Nanobody Edits Against a Glutamine Amidotransferase Domain: A Trial-by-Trial Workshop

The target is the glutamine amidotransferase type-2 domain-containing protein from Actinomycetes.

Target sequence: MCRLMAAVARSPRPLDDLFAEDLDPFVSLACEHSHGWGVASITRHGTVGFVKEPERADESAWFHGLMVDRTTDAALLHLRMASPQYPVVYGNTHPFGDRRTAFVHNGDFHPAGCLDDLIGAPLLATVEGETDSERYYLAVRRRIDDGVPPPKAIAETAAAIRARCTRFASLNCMLLTPEAVFAYTSHDPYGEVIGRRGAGYFSLSYRVDPDKVLVASAGWPQDPPRWSALPEGHVLEISRGGLAVTVHPF

Starting nanobody, the first baseline: QVQLQESGGGLVQAGGSLRLSCTASGRIDSTYTYGWFRQAPGKDREFVAAINWSGSRIDNAGSVKGRFTISRDNAKNTVYLQMNSLKPEDTAVYYCAASASGFPFRPDYIDYWGQGTQVTVSS

Here is the predicted structure of the unmutated complex.
Amino acid sequence: MCRLMAAVARSPRPLDDLFAEDLDPFVSLACEHSHGWGVASITRHGTVGFVKEPERADESAWFHGLMVDRTTDAALLHLRMASPQYPVVYGNTHPFGDRRTAFVHNGDFHPAGCLDDLIGAPLLATVEGETDSERYYLAVRRRIDDGVPPPKAIAETAAAIRARCTRFASLNCMLLTPEAVFAYTSHDPYGEVIGRRGAGYFSLSYRVDPDKVLVASAGWPQDPPRWSALPEGHVLEISRGGLAVTVHPF
Amino acid sequence: QVQLQESGGGLVQAGGSLRLSCTASGRIDSTYTYGWFRQAPGKDREFVAAINWSGSRIDNAGSVKGRFTISRDNAKNTVYLQMNSLKPEDTAVYYCAASASGFPFRPDYIDYWGQGTQVTVSS
């Protein structure tokens, strides 16, 4: 299972300043989530860009250099723990995306192909890897391309997975667009992972500071008075520029 | 201002070799993916090869696989295309390109283009 973190700030800054005191505790999770790292951000052209490597983040000079050198007002981080059936390769590493979207997922669902008819042959032909997470992205992207607003696109795709899959651990995801960051939480409360790790393992929480908003997975110190839980089945939206925070019920 | 400067093009006989270079100037983010496209007269610009920053992912077009090798020297901000066993069909203007979005390396995802360098392969 993977770990997710995102931030949106009022003004651009280096990634290690954007995440500030939260960066090192989050990256310490790379000792367990060691199969890849990915960073999506808003470029100086206002498009979405991403960098990823199928390697351990805390041992990567490449990752550390990016944290110091990359300046942006909005970013997603992903630390990968690969499912046994999927190889540790670039094509299976998050994020998945294009110039307008970047998507990260924590969890799995089975079968990976349960959305294929909703994605459609043109987008399916663009797959870079093998994962269920990539197919989740492509289904969300298909709805966005069709004009569905991102919160609804995420929630409807997650509902389709739950209706079609034989099992899932978590559908937790984050999406970066030029306009906003979105985060969504949904997991199986009776799953094997919850039984082993505890009820809070798939929690997402967010923190509103004067000049930035963060949203993150559990598994590292988060001071409860400062962090608010994202309710199950809701989509958090954090707008760029204004930092408006909206929690969409579904 | 960011510029990509190609060099190394020219005229070569079939079966010969050329090495193209592309040097980035200005403030290109060092994490960009770089690659090459080519355009023959009357045809669309087509993908040739691409390499990410670390070299962990390299893609080649099928038509050049085994003959062309892409590499990069990050200390020099330079990307190379070694072209061996050249054929008349390889005649084109070769463009260096850079993308923040990595792969797939497609024309509509390219953030910066070079001005191009002519490669002509005579029979």
């Amino acid at each position: 299972m993977c770990r997710l973190m995102a931030a949106v700030a009022r003004s651009p800054r280096p990634l290690d300043d954007l995440f500030a005191e939260d960066l090192d505790p989050f990256v310490s999770l790379a000792c367990e989530h060691s199969h890849g790292w990915g960073v999506a951000s808003i470029t100086r052209h206002g498009t979405v860009g991403f960098v990823k490597e199928p390697e351990r983040a805390d041992e990567s000079a490449w990752f550390h250099g990016l944290m110091v050198d990359r300046t942006t007002d909005a970013a997603l981080l992903h630390l990968r723990m690969a499912s046994p059936q999927y190889p540790v390769v670039y094509g299976n590493t998050h994020p998945f995306g294009d110039r307008r979207t970047a998507f990260v997922h924590n969890g799995d669902f089975h079968p990976a192909g349960c959305l294929d008819d909703l994605i459609g042959a043109p987008l399916l032909a663009t797959v870079e890897g093998e994962t269920d997470s990539e197919r989740y992205y492509l289904a969300v992207r298909r709805r966005i391309d069709d004009g569905v607003p991102p919160p609804k696109a995420i929630a409807e795709t997650a509902a389709a997975i739950r209706a079609r899959c034989t099992r899932f651990a978590s559908l937790n995801c984050m999406l970066l667009t030029p306009e906003a960051v979105f985060a969504y939480t949904s997991h199986d409360p009776y799953g094997e992972v919850i039984g082993r790790r505890g009820a809070g393992y798939f929690s997402l929480s967010y923190r509103v500071d004067p000049d930035k908003v963060l949203v993150a997975s559990a598994g590292w110190p988060q001071d409860p008075p400062r962090w608010s839980a994202l309710p199950e089945g809701h989509v958090l939206e954090i707008s760029r520029g204004g930092l408006a925070v909206t929690v969409h019920p579904f | 201002q960011v510029q990509l400067q190609e060099s190394g093009g020219g005229l070569v006989q079939a079966g010969g070799s050329l090495r193209l270079s592309c040097t980035a100037s200005g403030r290109i983010d060092s994490t960009y993916t770089y690659g090459w496209f080519r355009q023959a007269p009357g045809k669309d610009r087509e993908f040739v090869a691409a390499i990410n920053w670390s070299g962990s992912r390299i893609d080649n077009a099928g038509s050049v696989k085994g003959r062309f090798t892409i590499s990069r020297d990050n200390a020099k901000n330079t990307v190379y295309l070694q072209m061996n066993s050249l054929k008349p069909e390889d005649t084109a203007v070769y463009y260096c390109a850079a993308s923040a979005s990595g792969f797939p390396f497609r024309p509509d995802y390219i953030d910066y283009w070079g001005q191009g360098t002519q490669v002509t392969v005579s029979s």

Every structure here is a computer model, and every binding effect is a prediction scored from such models, not a laboratory measurement. Residues in both proteins are numbered sequentially along the chains shown.

1. In the computational model, does the edit F103Y, in the binder's CDR3 loop, tighten or loosen the complex with the target?
Result: It is predicted to loosen the complex, so F103 stays in the baseline. In the baseline, the binder's F103 stacks its ring against the target's Y90. Y103 keeps only weak contact with Y90 and with nearby target residues F50, G97, D98 and E128. The two side chains differ by a single hydroxyl group, so a likely inference is that this added polar group does not suit a spot where a plain aromatic ring was packing against another ring.

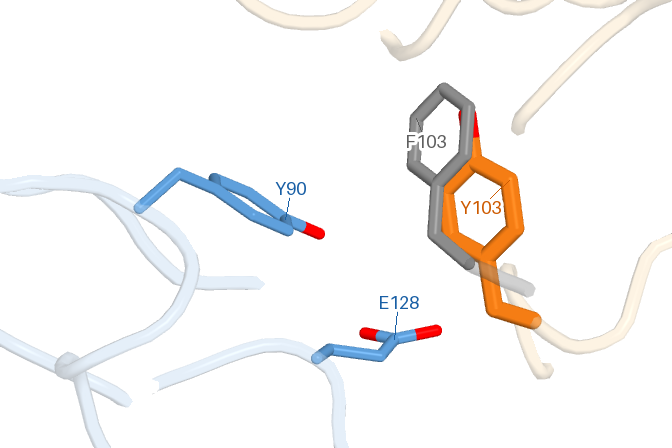
Close-up of F103Y with the old side chain in gray, the new one in orange and the target's residues Y90 and E128 in blue. In every panel, a dashed line is a polar contact in that particular model; only those that persist from model to model count as bonds in the text.

2. Describe the predicted binding consequence of the edit I58T, at the end of the binder's CDR2 region.
Result: Improvement. The prediction favors T58, which is carried forward into the new baseline. Neither I58 nor T58 has a steady contact with the target, so the gain cannot be read from this side chain directly. What changes is the whole pose. The binder's T31 now packs on the target's D69, N52 on W62, and W53 on G65. In exchange, S54 and S56 lose their hydrogen bonds to the target's E53, and R57 no longer packs on Y90. The shift may matter more than the threonine itself, but the contacts do not settle why it is favored.

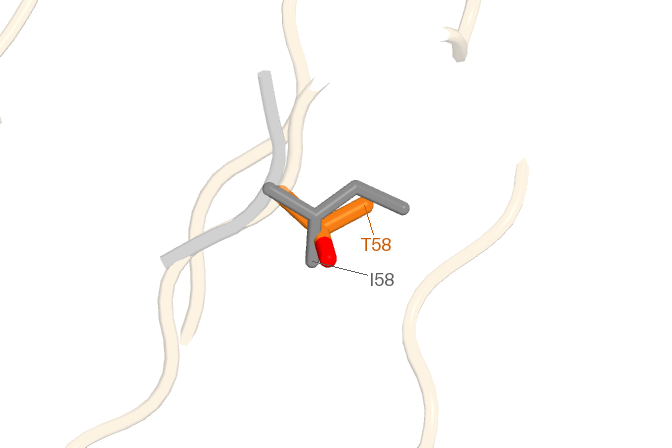
Close-up of I58T, with the old binder laid onto the new pose and no target residue close enough to be drawn.

3. Would the Y109R variant, edited in CDR3, bind the target better or worse than the baseline?
Result: Better than the baseline, according to the prediction, and R109 is carried forward. The binder's Y109 packs on the target's F50, D98 and R99, and its backbone hydrogen-bonds to R99. R109 keeps the packing on F50, gives up the other contacts, and forms a salt bridge with the target's E128. Elsewhere, the binder's F103 packs on Y90 again. A reasonable inference is that pairing a positive side chain with the negative E128 more than repays the contacts lost.

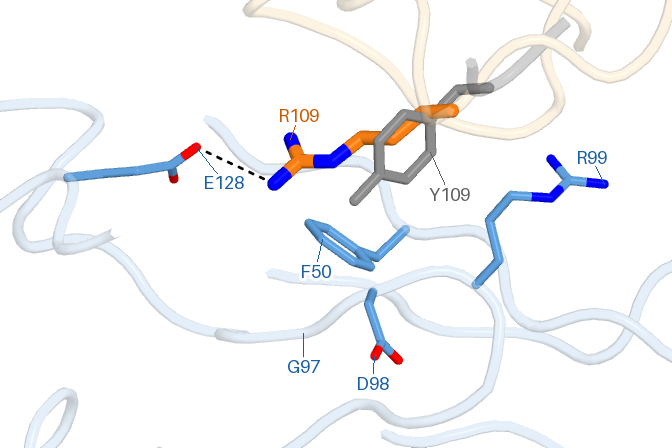
Close-up of Y109R with the target's F50, G97, D98, R99 and E128.

4. In the computational model, do the paired edits T31S, in CDR1, and S101N, in CDR3, tighten or loosen the complex?
Result: They loosen it, the model predicts, and neither is kept. S31 still packs on the target's D69 and R70 and keeps both hydrogen bonds to R70, but it loses T31's contact with L66. N101 keeps the side-chain hydrogen bond to the backbone of F50 and adds packing on G49. Further away, the binder's R109 loses its salt bridge with E128 and F103 its packing on Y90, while D29 gains a salt bridge with R70. Serine lacks threonine's methyl group, which may explain the lost L66 contact. The trial cannot say which edit does the harm.

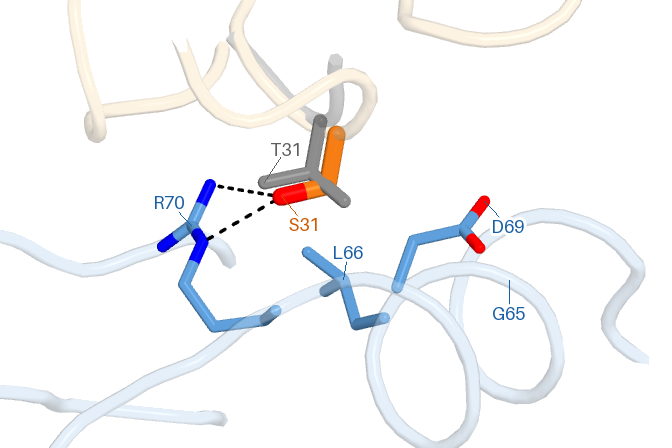
Close-up of T31S with the target's G65, L66, D69 and R70.

5. Describe the predicted binding consequence of the edit G102S, in CDR3.
Result: Decline. The baseline keeps G102. This glycine sits against the target's F50, joined to it by a hydrogen bond between the two backbones. S102 keeps that bond and adds more: packing on V51 and W62, and a side-chain hydrogen bond to the backbone of K52. The clearest loss is the binder's W53 letting go of G65. On contacts alone this edit looks favorable, so they do not explain the result. One tentative inference is that even a small side chain is unwelcome where glycine had none.

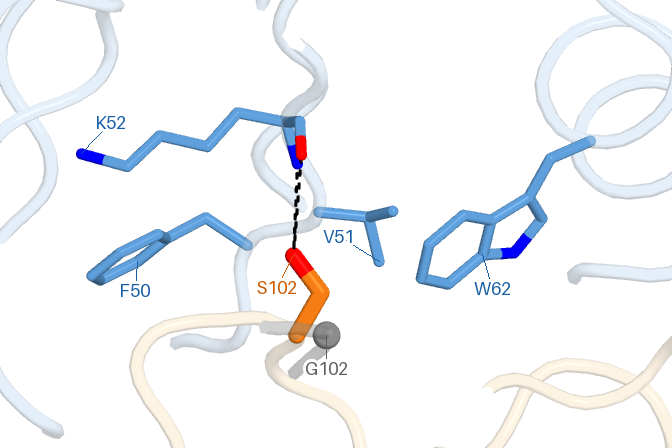
Close-up of G102S with the target's F50, V51, K52 and W62.

6. Would the S101I variant, edited in CDR3, bind the target better or worse than the baseline?
Result: Much worse than the baseline, by prediction, so S101 remains. The side chain of S101 hydrogen-bonds to the backbone of the target's F50. I101 packs on G49, F50 and R99 instead, and that hydrogen bond is gone. The binder's R57 also loses its hydrogen bond to Y90, and R109 its packing on F50. New polar contacts from D29, S30 and A100 do not rescue the prediction. The likely reason is that isoleucine's side chain cannot hydrogen-bond, so greasy contact replaces a polar link to the target's strand.

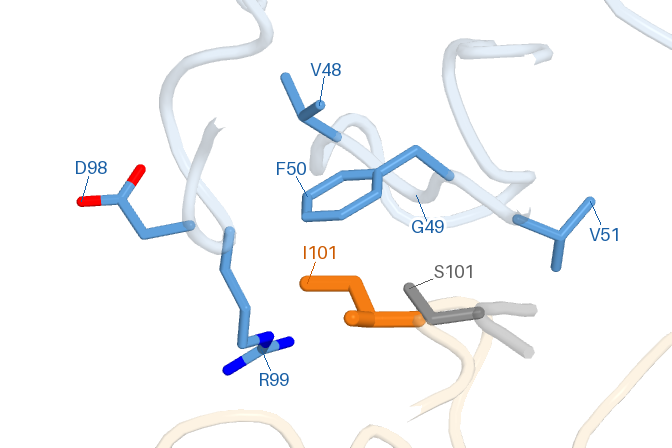
Close-up of S101I with the target's V48, G49, F50, V51, D98 and R99.

7. In the computational model, does the edit D108N, in CDR3, tighten or loosen the complex?
Result: Neither; the predicted binding is about the same, and the baseline keeps D108. Both D108 and N108 make only slight contact with the target's R99. Asparagine is close to aspartate in size but carries no charge. The inference is that the negative charge at 108 is too loosely engaged with R99 to count for much.

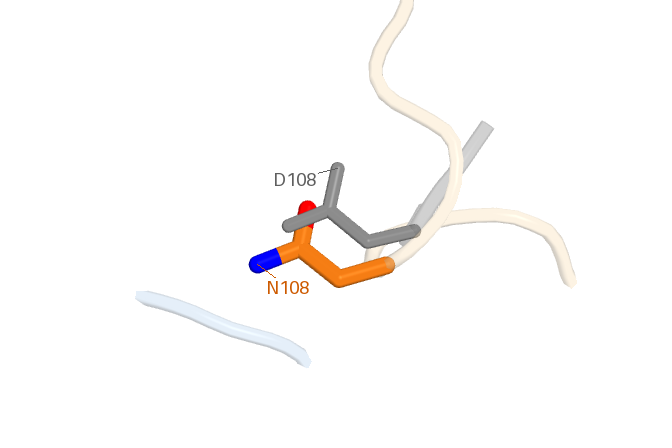
Close-up of D108N, with no target residue close enough to be drawn.

8. Describe the predicted binding consequence of making F103M and D111I together, both in CDR3.
Result: Decline, and a large one in the model. Neither edit is kept. The baseline's F103 packs on the target's W62 and Y90, whereas M103 loses W62 and only grazes Y90. At the other position, D111 has a salt bridge with the target's R99, which I111 replaces with packing on T43. Methionine is greasy but has no ring, so lost aromatic packing is a plausible part of the cause. Lost charge pairing is another, and this trial does not separate them.

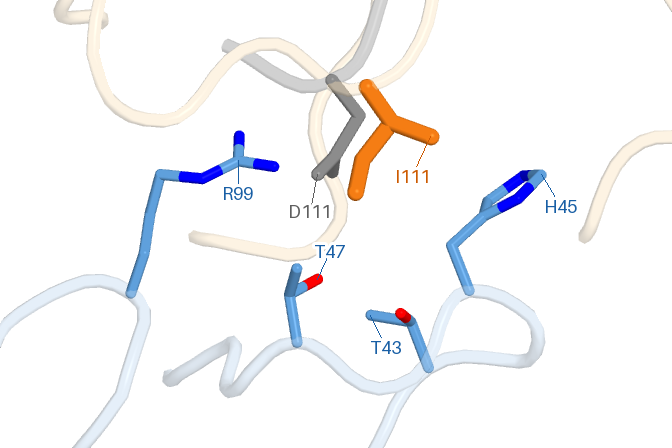
Close-up of D111I with the target's T43, H45, T47 and R99.

9. Would the variant carrying S30I, in CDR1, and D108E, in CDR3, bind better or worse than the baseline?
Result: Neither; it is predicted to bind about the same, and the baseline stands. S30 has only slight contact with the target's D69, while I30 packs on it. E108, like D108, stays loosely placed near R99. The binder's R57 also gains a salt bridge with E55, and Y112 a hydrogen bond to R44. These additions bring no predicted benefit. One inference is that a greasy side chain gains little from resting against the charged D69.

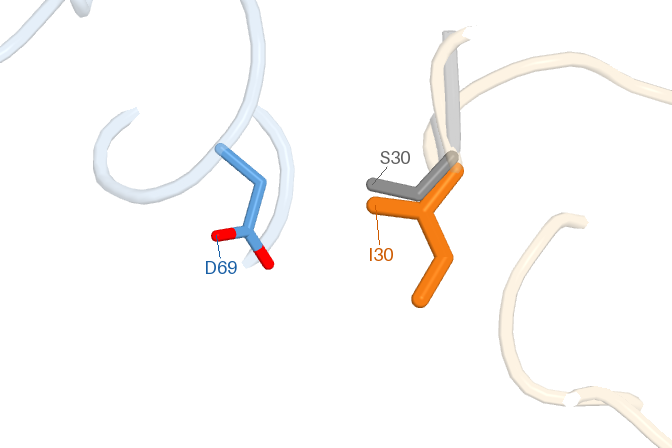
Close-up of S30I with the target's D69.

10. In the computational model, does the edit D111E, in CDR3, tighten or loosen the complex?
Result: Neither; predicted binding is essentially unchanged, and D111 stays. D111 forms a salt bridge with the target's R99. Glutamate has the same charge on a longer side chain, yet in the model E111 packs on T43 and the salt bridge is absent. Since its loss costs nothing noticeable here, the inference is that this charge pair adds little to the predicted binding.

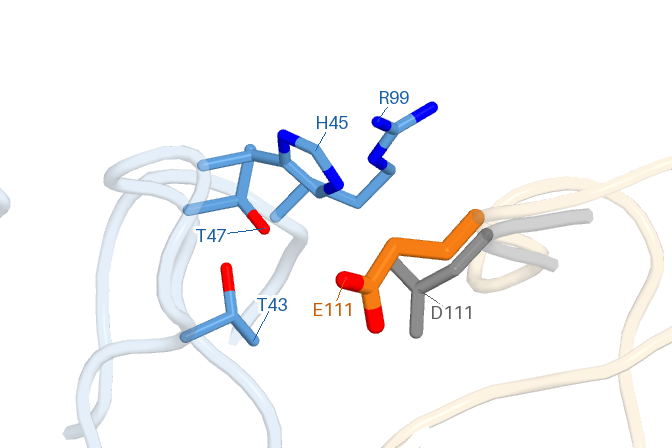
Close-up of D111E with the target's T43, H45, T47 and R99.

11. Describe the predicted binding consequence of the edit R27L, at the start of CDR1.
Result: None. The model puts the variant level with the baseline, which keeps R27. R27 has no steady contact with the target in this baseline. L27 shows a hydrogen bond to the target's R44, but it comes from the binder's backbone, not from leucine's side chain. With neither side chain engaged, it is unsurprising that swapping a charged one for a greasy one changes little.

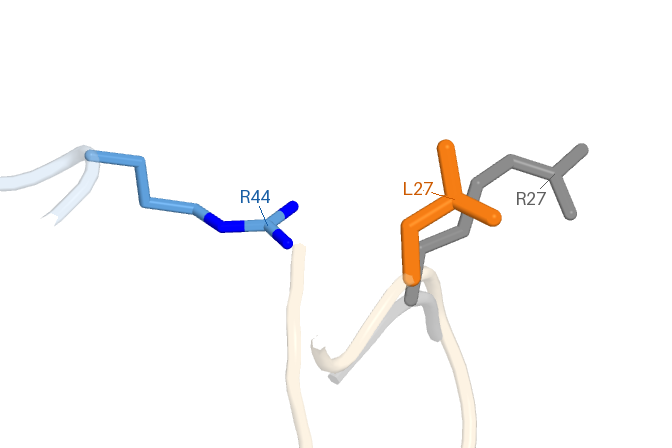
Close-up of R27L with the target's R44.

12. Would the variant carrying A100P and R109L, both in CDR3, bind better or worse than the baseline?
Result: Better than the baseline, the model predicts, and both edits are carried forward. P100 keeps the backbone hydrogen bond to the target's R70 and adds packing on T43 and G49. L109 gives up R109's salt bridge with E128 but packs on F50, D98 and R99. Nearby, the binder's R57 gains a salt bridge with E55 and packing on W62 while losing its hydrogen bond to Y90, and P104 now packs on Y90. The broader nonpolar packing probably outweighs the lost charge pair, though the two edits' shares cannot be told apart.

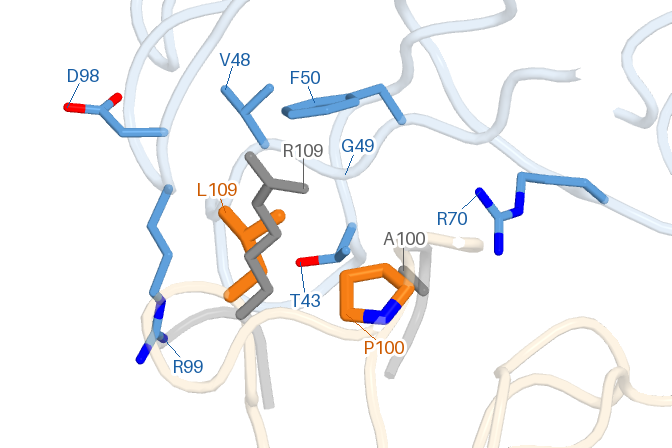
Close-up of A100P and R109L with the target's T43, V48, G49, F50, R70, D98 and R99.

13. In the computational model, does the edit T31I, in CDR1, tighten or loosen the complex?
Result: It loosens the complex, by prediction, and T31 stays. I31 still packs on the target's L66, D69 and R70, just as T31 does. What disappears is both hydrogen bonds to R70, one from the binder's backbone and one from the threonine side chain. The binder's P100 also loses its packing on G49. The inference is that threonine's polar group earns its place, since isoleucine matches the packing but has no hydroxyl.

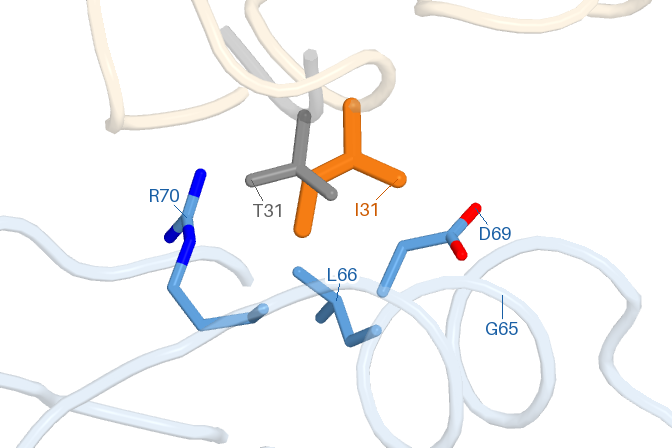
Close-up of T31I with the target's G65, L66, D69 and R70.

14. Describe the predicted binding consequence of making D29V, in CDR1, and N52S, in CDR2, together.
Result: Decline, and again the model makes it a large one. The baseline keeps D29 and N52. D29 makes slight contact with the target's R44 and T71, while V29 has no steady contact. S52 packs on W62, as N52 does. So little changes that the contacts do not account for the size of the drop. Losing a negative charge near the positive R44 may contribute, but the edits were not tested separately.

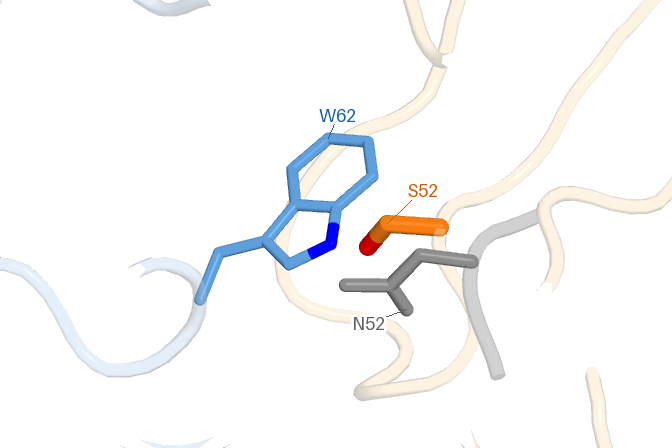
Close-up of N52S with the target's W62.

15. Would the variant carrying W53Y, in CDR2, and D111I, in CDR3, bind better or worse than the baseline?
Result: Neither; predicted binding is about the same, and the baseline is kept. Y53 packs on the target's W62 and G65, just as W53 does. I111 loses D111's salt bridge with R99 and keeps only slight contact with H45, T47 and R99. Tyrosine retains an aromatic ring, which may be enough at position 53, although two small opposing effects could also cancel.

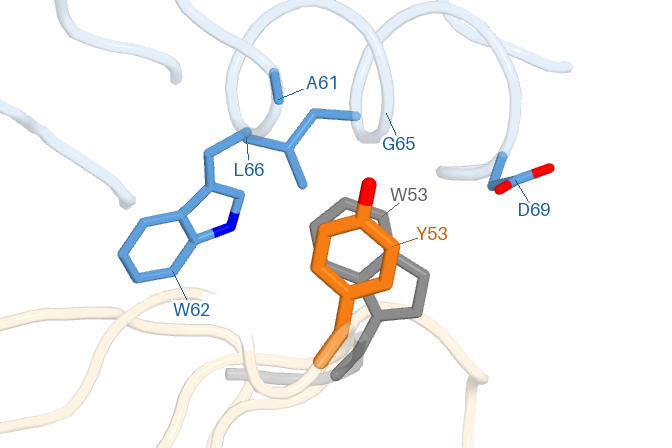
Close-up of W53Y with the target's A61, W62, G65, L66 and D69.

The overall best is therefore the baseline after trial 12, which carries I58T, A100P and Y109L relative to the start. Its predicted binding is far better than that of the starting nanobody.

Final nanobody: QVQLQESGGGLVQAGGSLRLSCTASGRIDSTYTYGWFRQAPGKDREFVAAINWSGSRTDNAGSVKGRFTISRDNAKNTVYLQMNSLKPEDTAVYYCAASPSGFPFRPDLIDYWGQGTQVTVSS

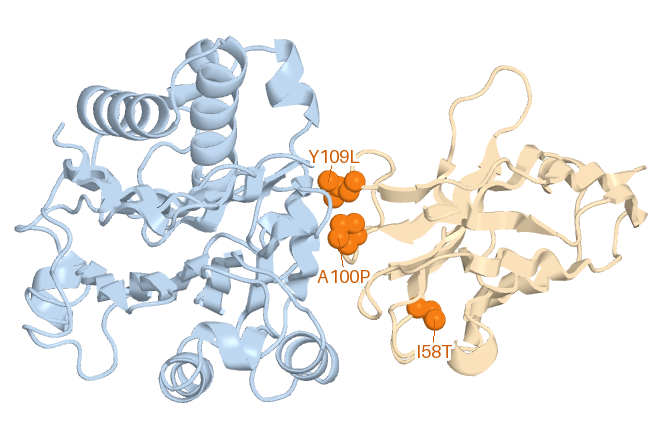
The whole final complex, with the target in pale blue, the binder in pale orange and the side chains that differ from the start as orange spheres.

What this target wants from a binder

The predictions favor a CDR3 that lies along the target's F50 and fills the space around it. At 101, they favor a small polar side chain that hydrogen-bonds to the backbone of F50: isoleucine is strongly disfavored, and asparagine fares poorly in a pair. At 102, they favor glycine over serine. At 103, phenylalanine suits the aromatic W62 and Y90. Tyrosine is predicted to be worse, and methionine appears only in a pair that fares badly. At 109, arginine improves on tyrosine, and leucine does better still when it arrives with proline at 100, so that last gain belongs to the pair.

In CDR1, position 31 calls for a side chain that both packs on L66 and hydrogen-bonds to R70. Threonine does both, and isoleucine loses the bonds. In CDR2, an aromatic residue at 53 suits W62, with tyrosine apparently a fair substitute for tryptophan. Threonine is favored over isoleucine at 58, probably through the pose. R57 and R106, never edited here, form salt bridges with the target's acidic residues in the final model, so keeping them positive is sensible.

The predictions warn against trading a hydrogen bond for greasy bulk, and against changing D29 and N52 together. They look tolerant at 27, 108 and 111, where even losing the salt bridge to R99 costs little. Finally, more contacts do not guarantee a better prediction, as G102S shows.